# A Nanobody Against a Telluria-Group Transcriptional Regulator

## The two chains

The target is a transcriptional regulator, a protein that helps control gene expression, from bacteria of the Telluria group. The chain shown may be one domain of it. The binder is a nanobody (VHH), and both chains are numbered sequentially from their first residue. Every structure and every outcome below is a computer prediction about binding, and nothing has been measured.

Target sequence: MPDARNYFCSIEVALDCISGKWKPAIVYRLKGGALRFTELHRQVPQASRKVLTEQLRQLEADGLVVRIALDDEVPRGVCYDLTAVAQGLLPALRLLHDWGIAHAQRQHLHLRLLDERADNEDAP

Starting nanobody: QVQLVESGGGSVQAGGSLRLSCAASGQTDSIRVLGWFRQAPGKEREGVAALLKRVGLKYYADSVKGRFTVSLDNAKNTVYLQMNSLKPEDTALYYCAAGTFFYPGRLDPEDFNYWGQGTQVTVSA

## The site

The target's surface here combines three kinds of chemistry. A helix end and the loop after it (R29 to R36) offer exposed backbone and two glycines, G32 and G33. Neighbouring strands offer nonpolar side chains, including V66, I68, L70 and L82. Acidic residues, D81 on a strand and D72 in a loop, add negative charge, and a second helix contributes A84 and Q87.

In the starting model, the binder's CDR1 reaches the helix end and D81 through R32. In CDR2, L52, V55 and L57 lie against nonpolar parts of the target, while R54 bonds to the backbone of the target's R29 and G33. Framework residue K65 pairs with the target's D72. CDR3 brings T100, F101 and P104 to the second helix and the strands.

Each step tests one substitution on the current lead, which at first is the starting design.

## CDR1 and the tip of CDR3

Step 1 is R32V, in CDR1. The arginine's side chain hydrogen-bonds to the backbone of the target's L30 and K31, forms a salt bridge with D81, and lies against G33, D81 and Q87. With valine, the modelled interaction gets much weaker, and the lead is unchanged. The model finds no placement it trusts for this variant. A likely reason is that valine has no charge to offer D81.

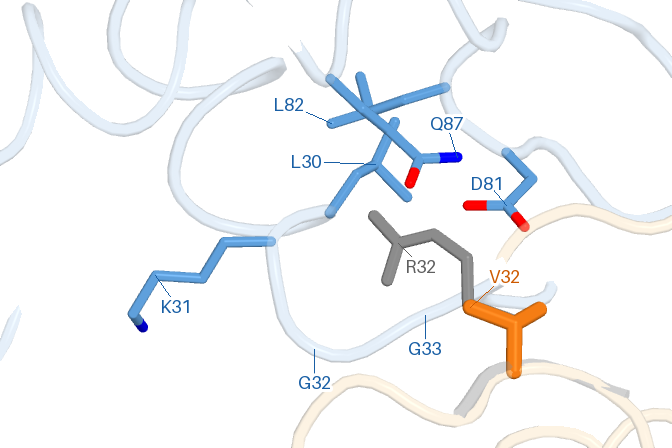
R32V laid onto the earlier design's pose, with the old side chain in gray, the new one in orange, and the target's L30, K31, G32, G33, D81, L82 and Q87 in blue. Here and below, any dashes link polar atoms that lie close in one sampled model; the discussion ignores those that don't recur across predictions.

Step 2 is F101H, in CDR3. The phenylalanine rests on the target's V66, L82 and T83. Histidine scores about level with the current lead, which stays in place. The new side chain makes only slight contact, with the target's A84 and Q87. Histidine is still aromatic but more polar, so it may give up some nonpolar contact without clashing with the site's chemistry.

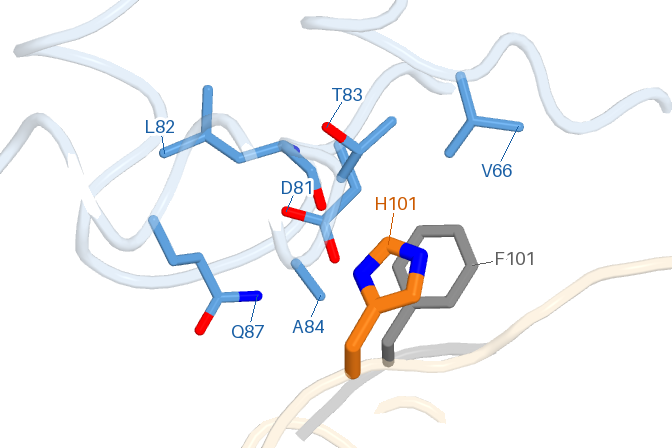
F101H beside the target's V66, D81, L82, T83, A84 and Q87.

Step 3 is F101R, at the same position and against the same phenylalanine, with its contacts to the target's V66, L82 and T83. This one scores far below the current lead and is not carried forward. No reliable pose emerges. Probably a long, charged side chain is poorly served by a patch that includes the nonpolar V66 and L82.

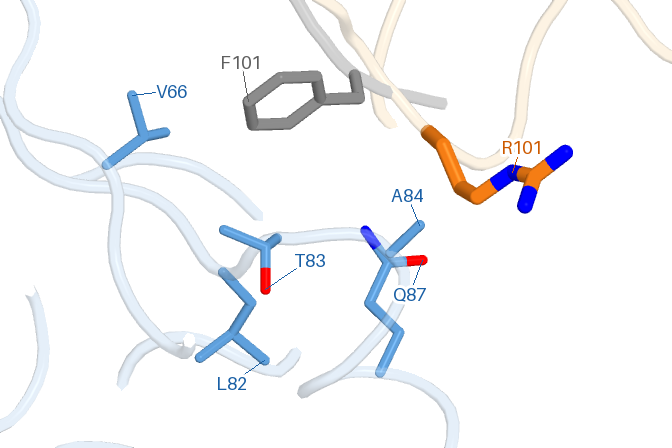
F101R beside the target's V66, L82, T83, A84 and Q87.

Step 4 is R32S, which returns to CDR1. At stake are the same contacts as in step 1: the backbone of the target's L30 and K31, the salt bridge with D81, and the packing on G33, D81 and Q87. The modelled interaction again gets much weaker, and the lead stands. The predicted complex has no dependable arrangement. Serine is polar, but it is short and uncharged, so polarity alone does not seem to replace arginine.

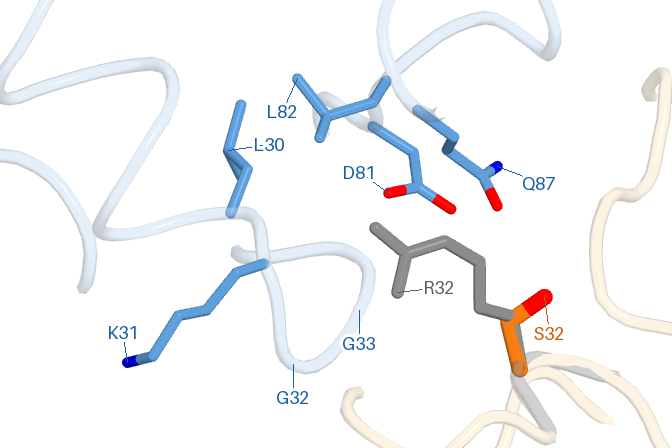
R32S laid onto the earlier design's pose, with the target's L30, K31, G32, G33, D81, L82 and Q87.

Step 5 is T100K, in CDR3. The threonine's recorded contact is a hydrogen bond from its own backbone to the target's Q87. Lysine leaves the predicted strength about where it was, and the lead does not change. The bond to Q87 is still there. Since the binder's backbone makes it, a new side chain need not disturb it.

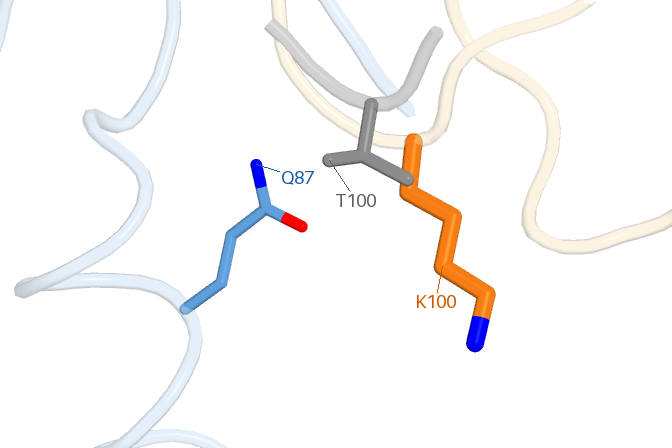
T100K beside the target's Q87.

## CDR2, CDR3 and the strand face

Step 6 is L52F, in CDR2. The leucine sits against the target's I68. Phenylalanine scores far below the current lead, so leucine stays. The model no longer commits to a binding pose. Both side chains are nonpolar, so the larger ring may simply be too bulky here, though without a trusted pose that remains a guess.

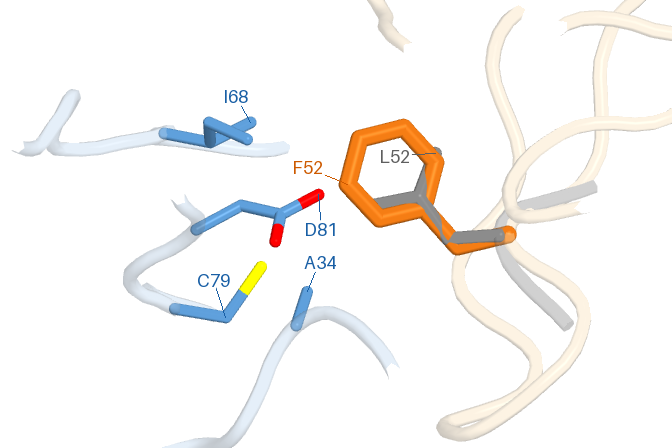
L52F beside the target's A34, I68, C79 and D81.

Step 7 is F101V, a third substitution for the phenylalanine that rests on the target's V66, L82 and T83. Here the modelled interaction gets stronger, and V101 is carried forward into a new lead. Valine makes only light contact with V66, L82, T83 and A84. It is nonpolar, as this patch would suggest, but the contacts do not explain why a smaller side chain should improve on phenylalanine.

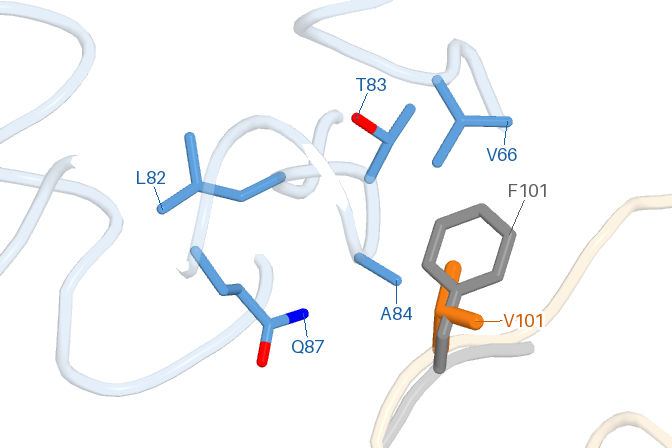
F101V beside the target's V66, L82, T83, A84 and Q87.

Step 8 is R32T, now on the lead with V101. In this model the arginine keeps its backbone bonds to the target's L30 and K31 and its salt bridge with D81. It also packs on G33 and Q87 and hydrogen-bonds to Q87. Threonine scores far below the lead and is dropped. Again there is no pose to rely on. Like serine, threonine can hydrogen-bond but carries no charge to pair with D81.

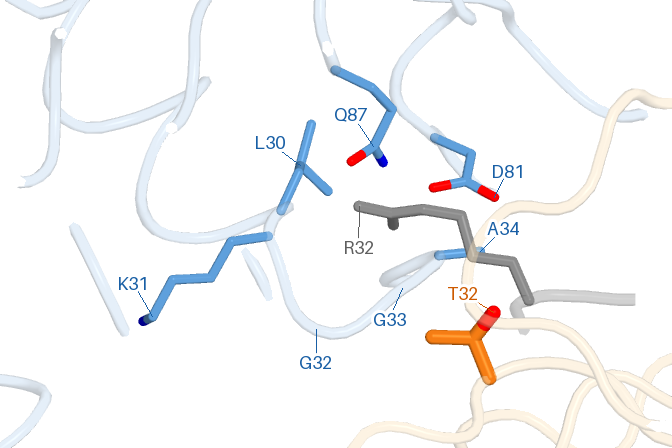
R32T beside the target's L30, K31, G32, G33, A34, D81 and Q87.

Step 9 is F102T, in CDR3. The phenylalanine lies on the target's I68. Threonine scores above the current lead, and the new lead carries V101 and T102. T102 still touches I68, and it now packs on D81 and hydrogen-bonds to it. Elsewhere, the binder's R32 gains packing on D81 and V101 gains packing on A84, while P104 loses its contact with I68. A small polar side chain that can bond to an acidic neighbour plausibly accounts for the gain.

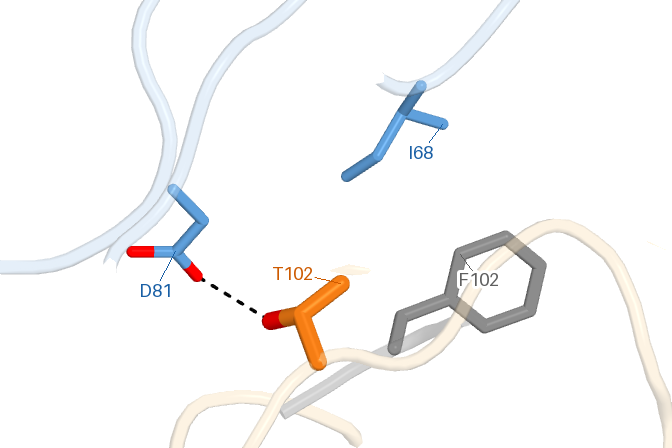
F102T beside the target's I68 and D81.

Step 10 is L57P, in CDR2. In the current lead, the leucine packs on the target's L70. With proline the modelled interaction gets stronger, so P57 joins V101 and T102 in the lead. Proline itself only grazes L70, but its neighbours gain contacts: the binder's V55 with L70, Y60 with D72, and P104 with I68. The benefit may come through these residues rather than through proline's own contact.

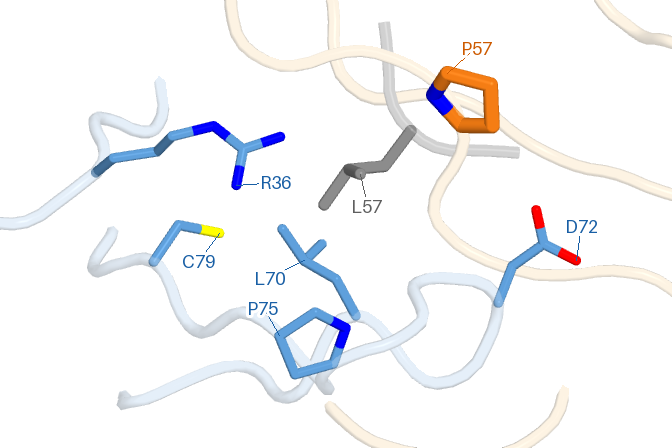
L57P beside the target's R36, L70, D72, P75 and C79.

## CDR3 beyond its tip, and CDR1 again

Step 11 is T102F, which puts phenylalanine back at 102 in the present lead. The threonine packs on the target's I68 and D81 and hydrogen-bonds to D81. The modelled interaction gets much weaker, and T102 stays. Phenylalanine keeps only the I68 contact. The binder's K58 gains a bond to the backbone of A69, but Y60 loses D72 and P104 loses I68. Phenylalanine's side chain cannot hydrogen-bond to D81, which probably contributes to the drop.

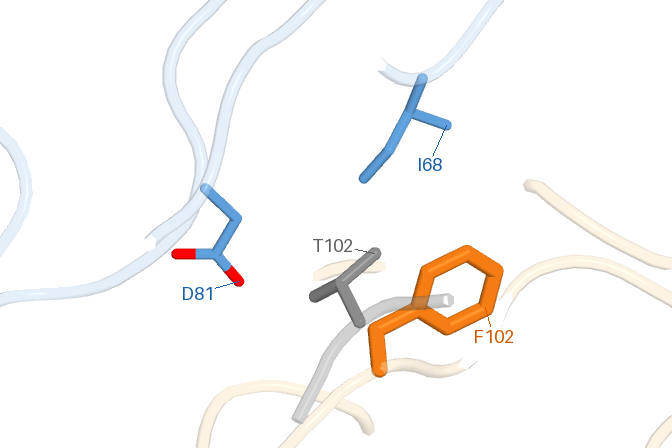
T102F beside the target's I68 and D81.

Step 12 is D108L, further along CDR3. The aspartate has no lasting contact with the target. Leucine scores about the same as the current lead, which is kept. The new side chain has no lasting contact either, so a change of charge and polarity here appears to matter little.

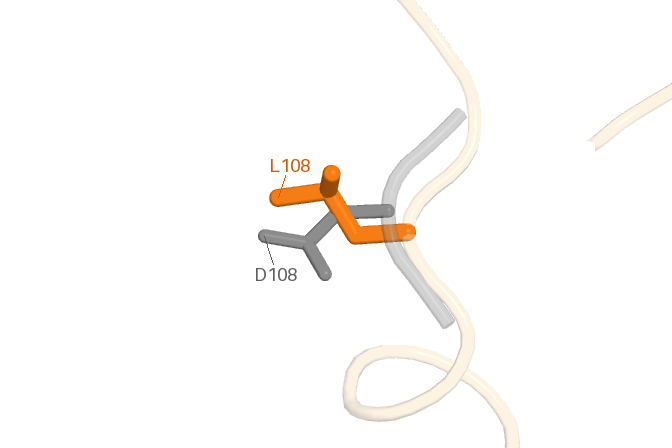
D108L, where no target residue is close enough to be drawn.

Step 13 is Y103W, also in CDR3. The tyrosine makes only a glancing contact with the target's I68. Tryptophan scores far below the current lead, and Y103 remains. The whole pose shifts, and W103 has no stable contact. The binder's P57 now packs on L70, but V55 loses R36 and L70, and Y60 loses D72. Tryptophan's extra bulk may be what disturbs the arrangement.

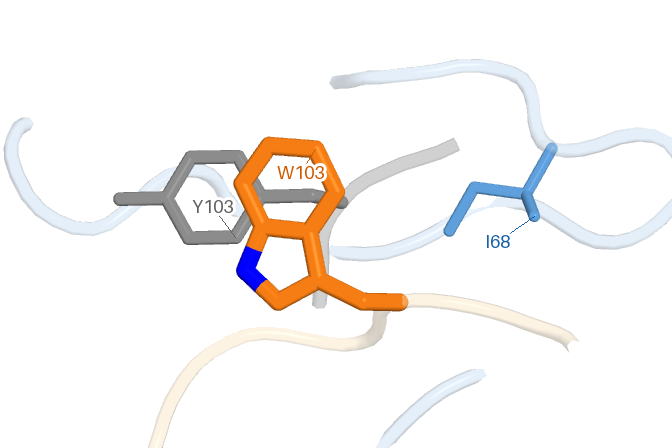
Y103W beside the target's I68.

Step 14 is R32L, on the lead with V101, T102 and P57. The arginine bonds to the backbone of the target's L30 and K31, pairs with D81, hydrogen-bonds to Q87, and packs on G33, D81 and Q87. Leucine makes the modelled interaction much weaker, and the lead holds. The prediction offers no convincing pose. Leucine is bigger than valine, yet it too lacks the charge, so added nonpolar bulk does not appear to compensate.

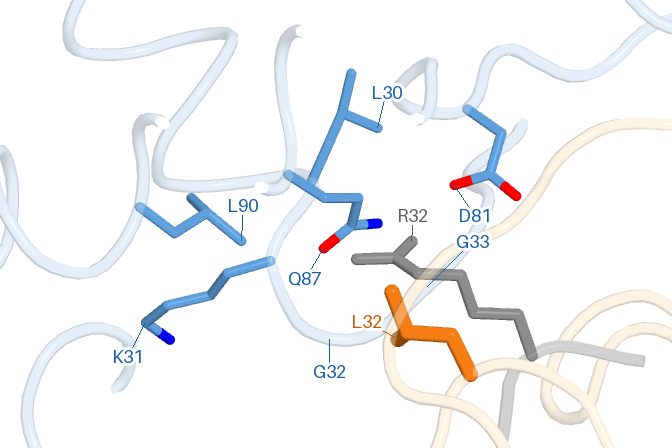
R32L beside the target's L30, K31, G32, G33, D81, Q87 and L90.

Step 15 is R32S again, this time on the improved lead. The arginine's contacts are those just described in step 14. Serine scores far below the lead, as it did on the starting design, and is not kept. Once more the model cannot place the binder with confidence. The need for arginine seems to persist after the changes in CDR2 and CDR3, in keeping with its charged partner, D81.

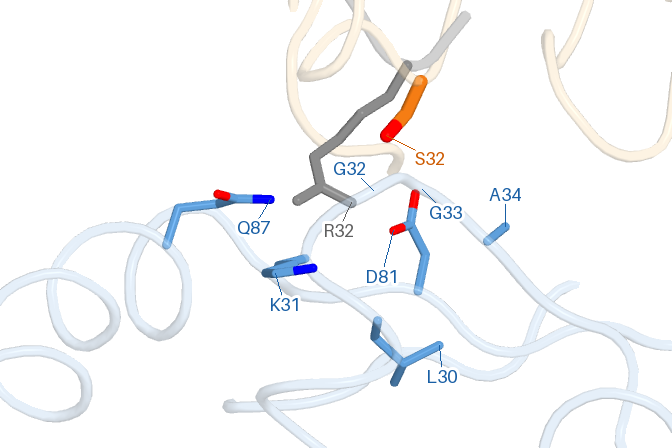
R32S beside the target's L30, K31, G32, G33, A34, D81 and Q87.

## The finished complex

The best design overall is the lead from step 10, which differs from the start by L57P/F101V/F102T. It scores far above the starting design, and the model is moderately confident in its interface.

Final nanobody: QVQLVESGGGSVQAGGSLRLSCAASGQTDSIRVLGWFRQAPGKEREGVAALLKRVGPKYYADSVKGRFTVSLDNAKNTVYLQMNSLKPEDTALYYCAAGTVTYPGRLDPEDFNYWGQGTQVTVSA

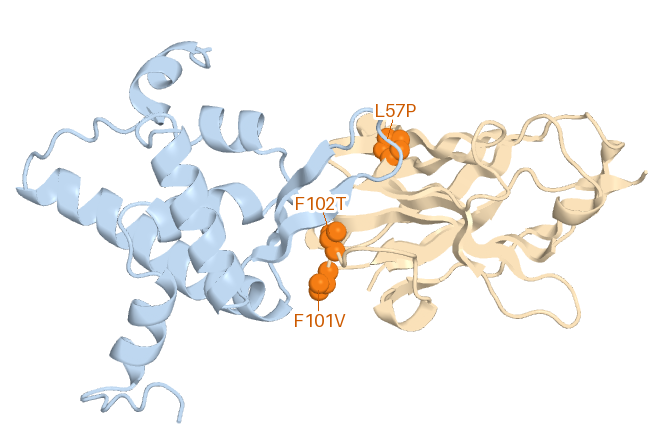
The whole final complex, with the target in pale blue, the binder in pale orange, and the side chains that differ from the start as orange spheres.

## What this target wants from a binder

The predictions favor a binder that meets the target's D81 with both charge and polarity. The binder's R32 is the clearest case: valine, serine, threonine and leucine all score far below it. An arginine here also reaches the backbone of L30 and K31. Lysine was not tried, so whether positive charge alone would be enough is open.

Position 102 favors a small polar side chain. Threonine can touch I68 and bond to D81, and exchanging it with phenylalanine favors threonine in both directions, on slightly different backgrounds.

Position 101 favors a modest nonpolar side chain. Valine scores above phenylalanine, histidine about equals phenylalanine, and arginine falls far below it. Charge is the thing to avoid, although valine's advantage is not explained by its contacts.

In CDR2, position 52 favors leucine over the larger phenylalanine, and position 57 favors proline over leucine, perhaps by helping neighbouring residues settle. In the final model, R54 bonds to the backbone of the target's R29, G32 and G33, and V55 covers nonpolar surface around L70. Both look worth keeping, but neither was tested by substitution.

Bulk also deserves caution at position 103, where tryptophan scores far below tyrosine despite tyrosine's slight contact. Positions 100 and 108 look more tolerant: lysine at 100 keeps the backbone bond to Q87, and leucine at 108 changes little. Each was tried with only one replacement, so that freedom is suggested rather than established.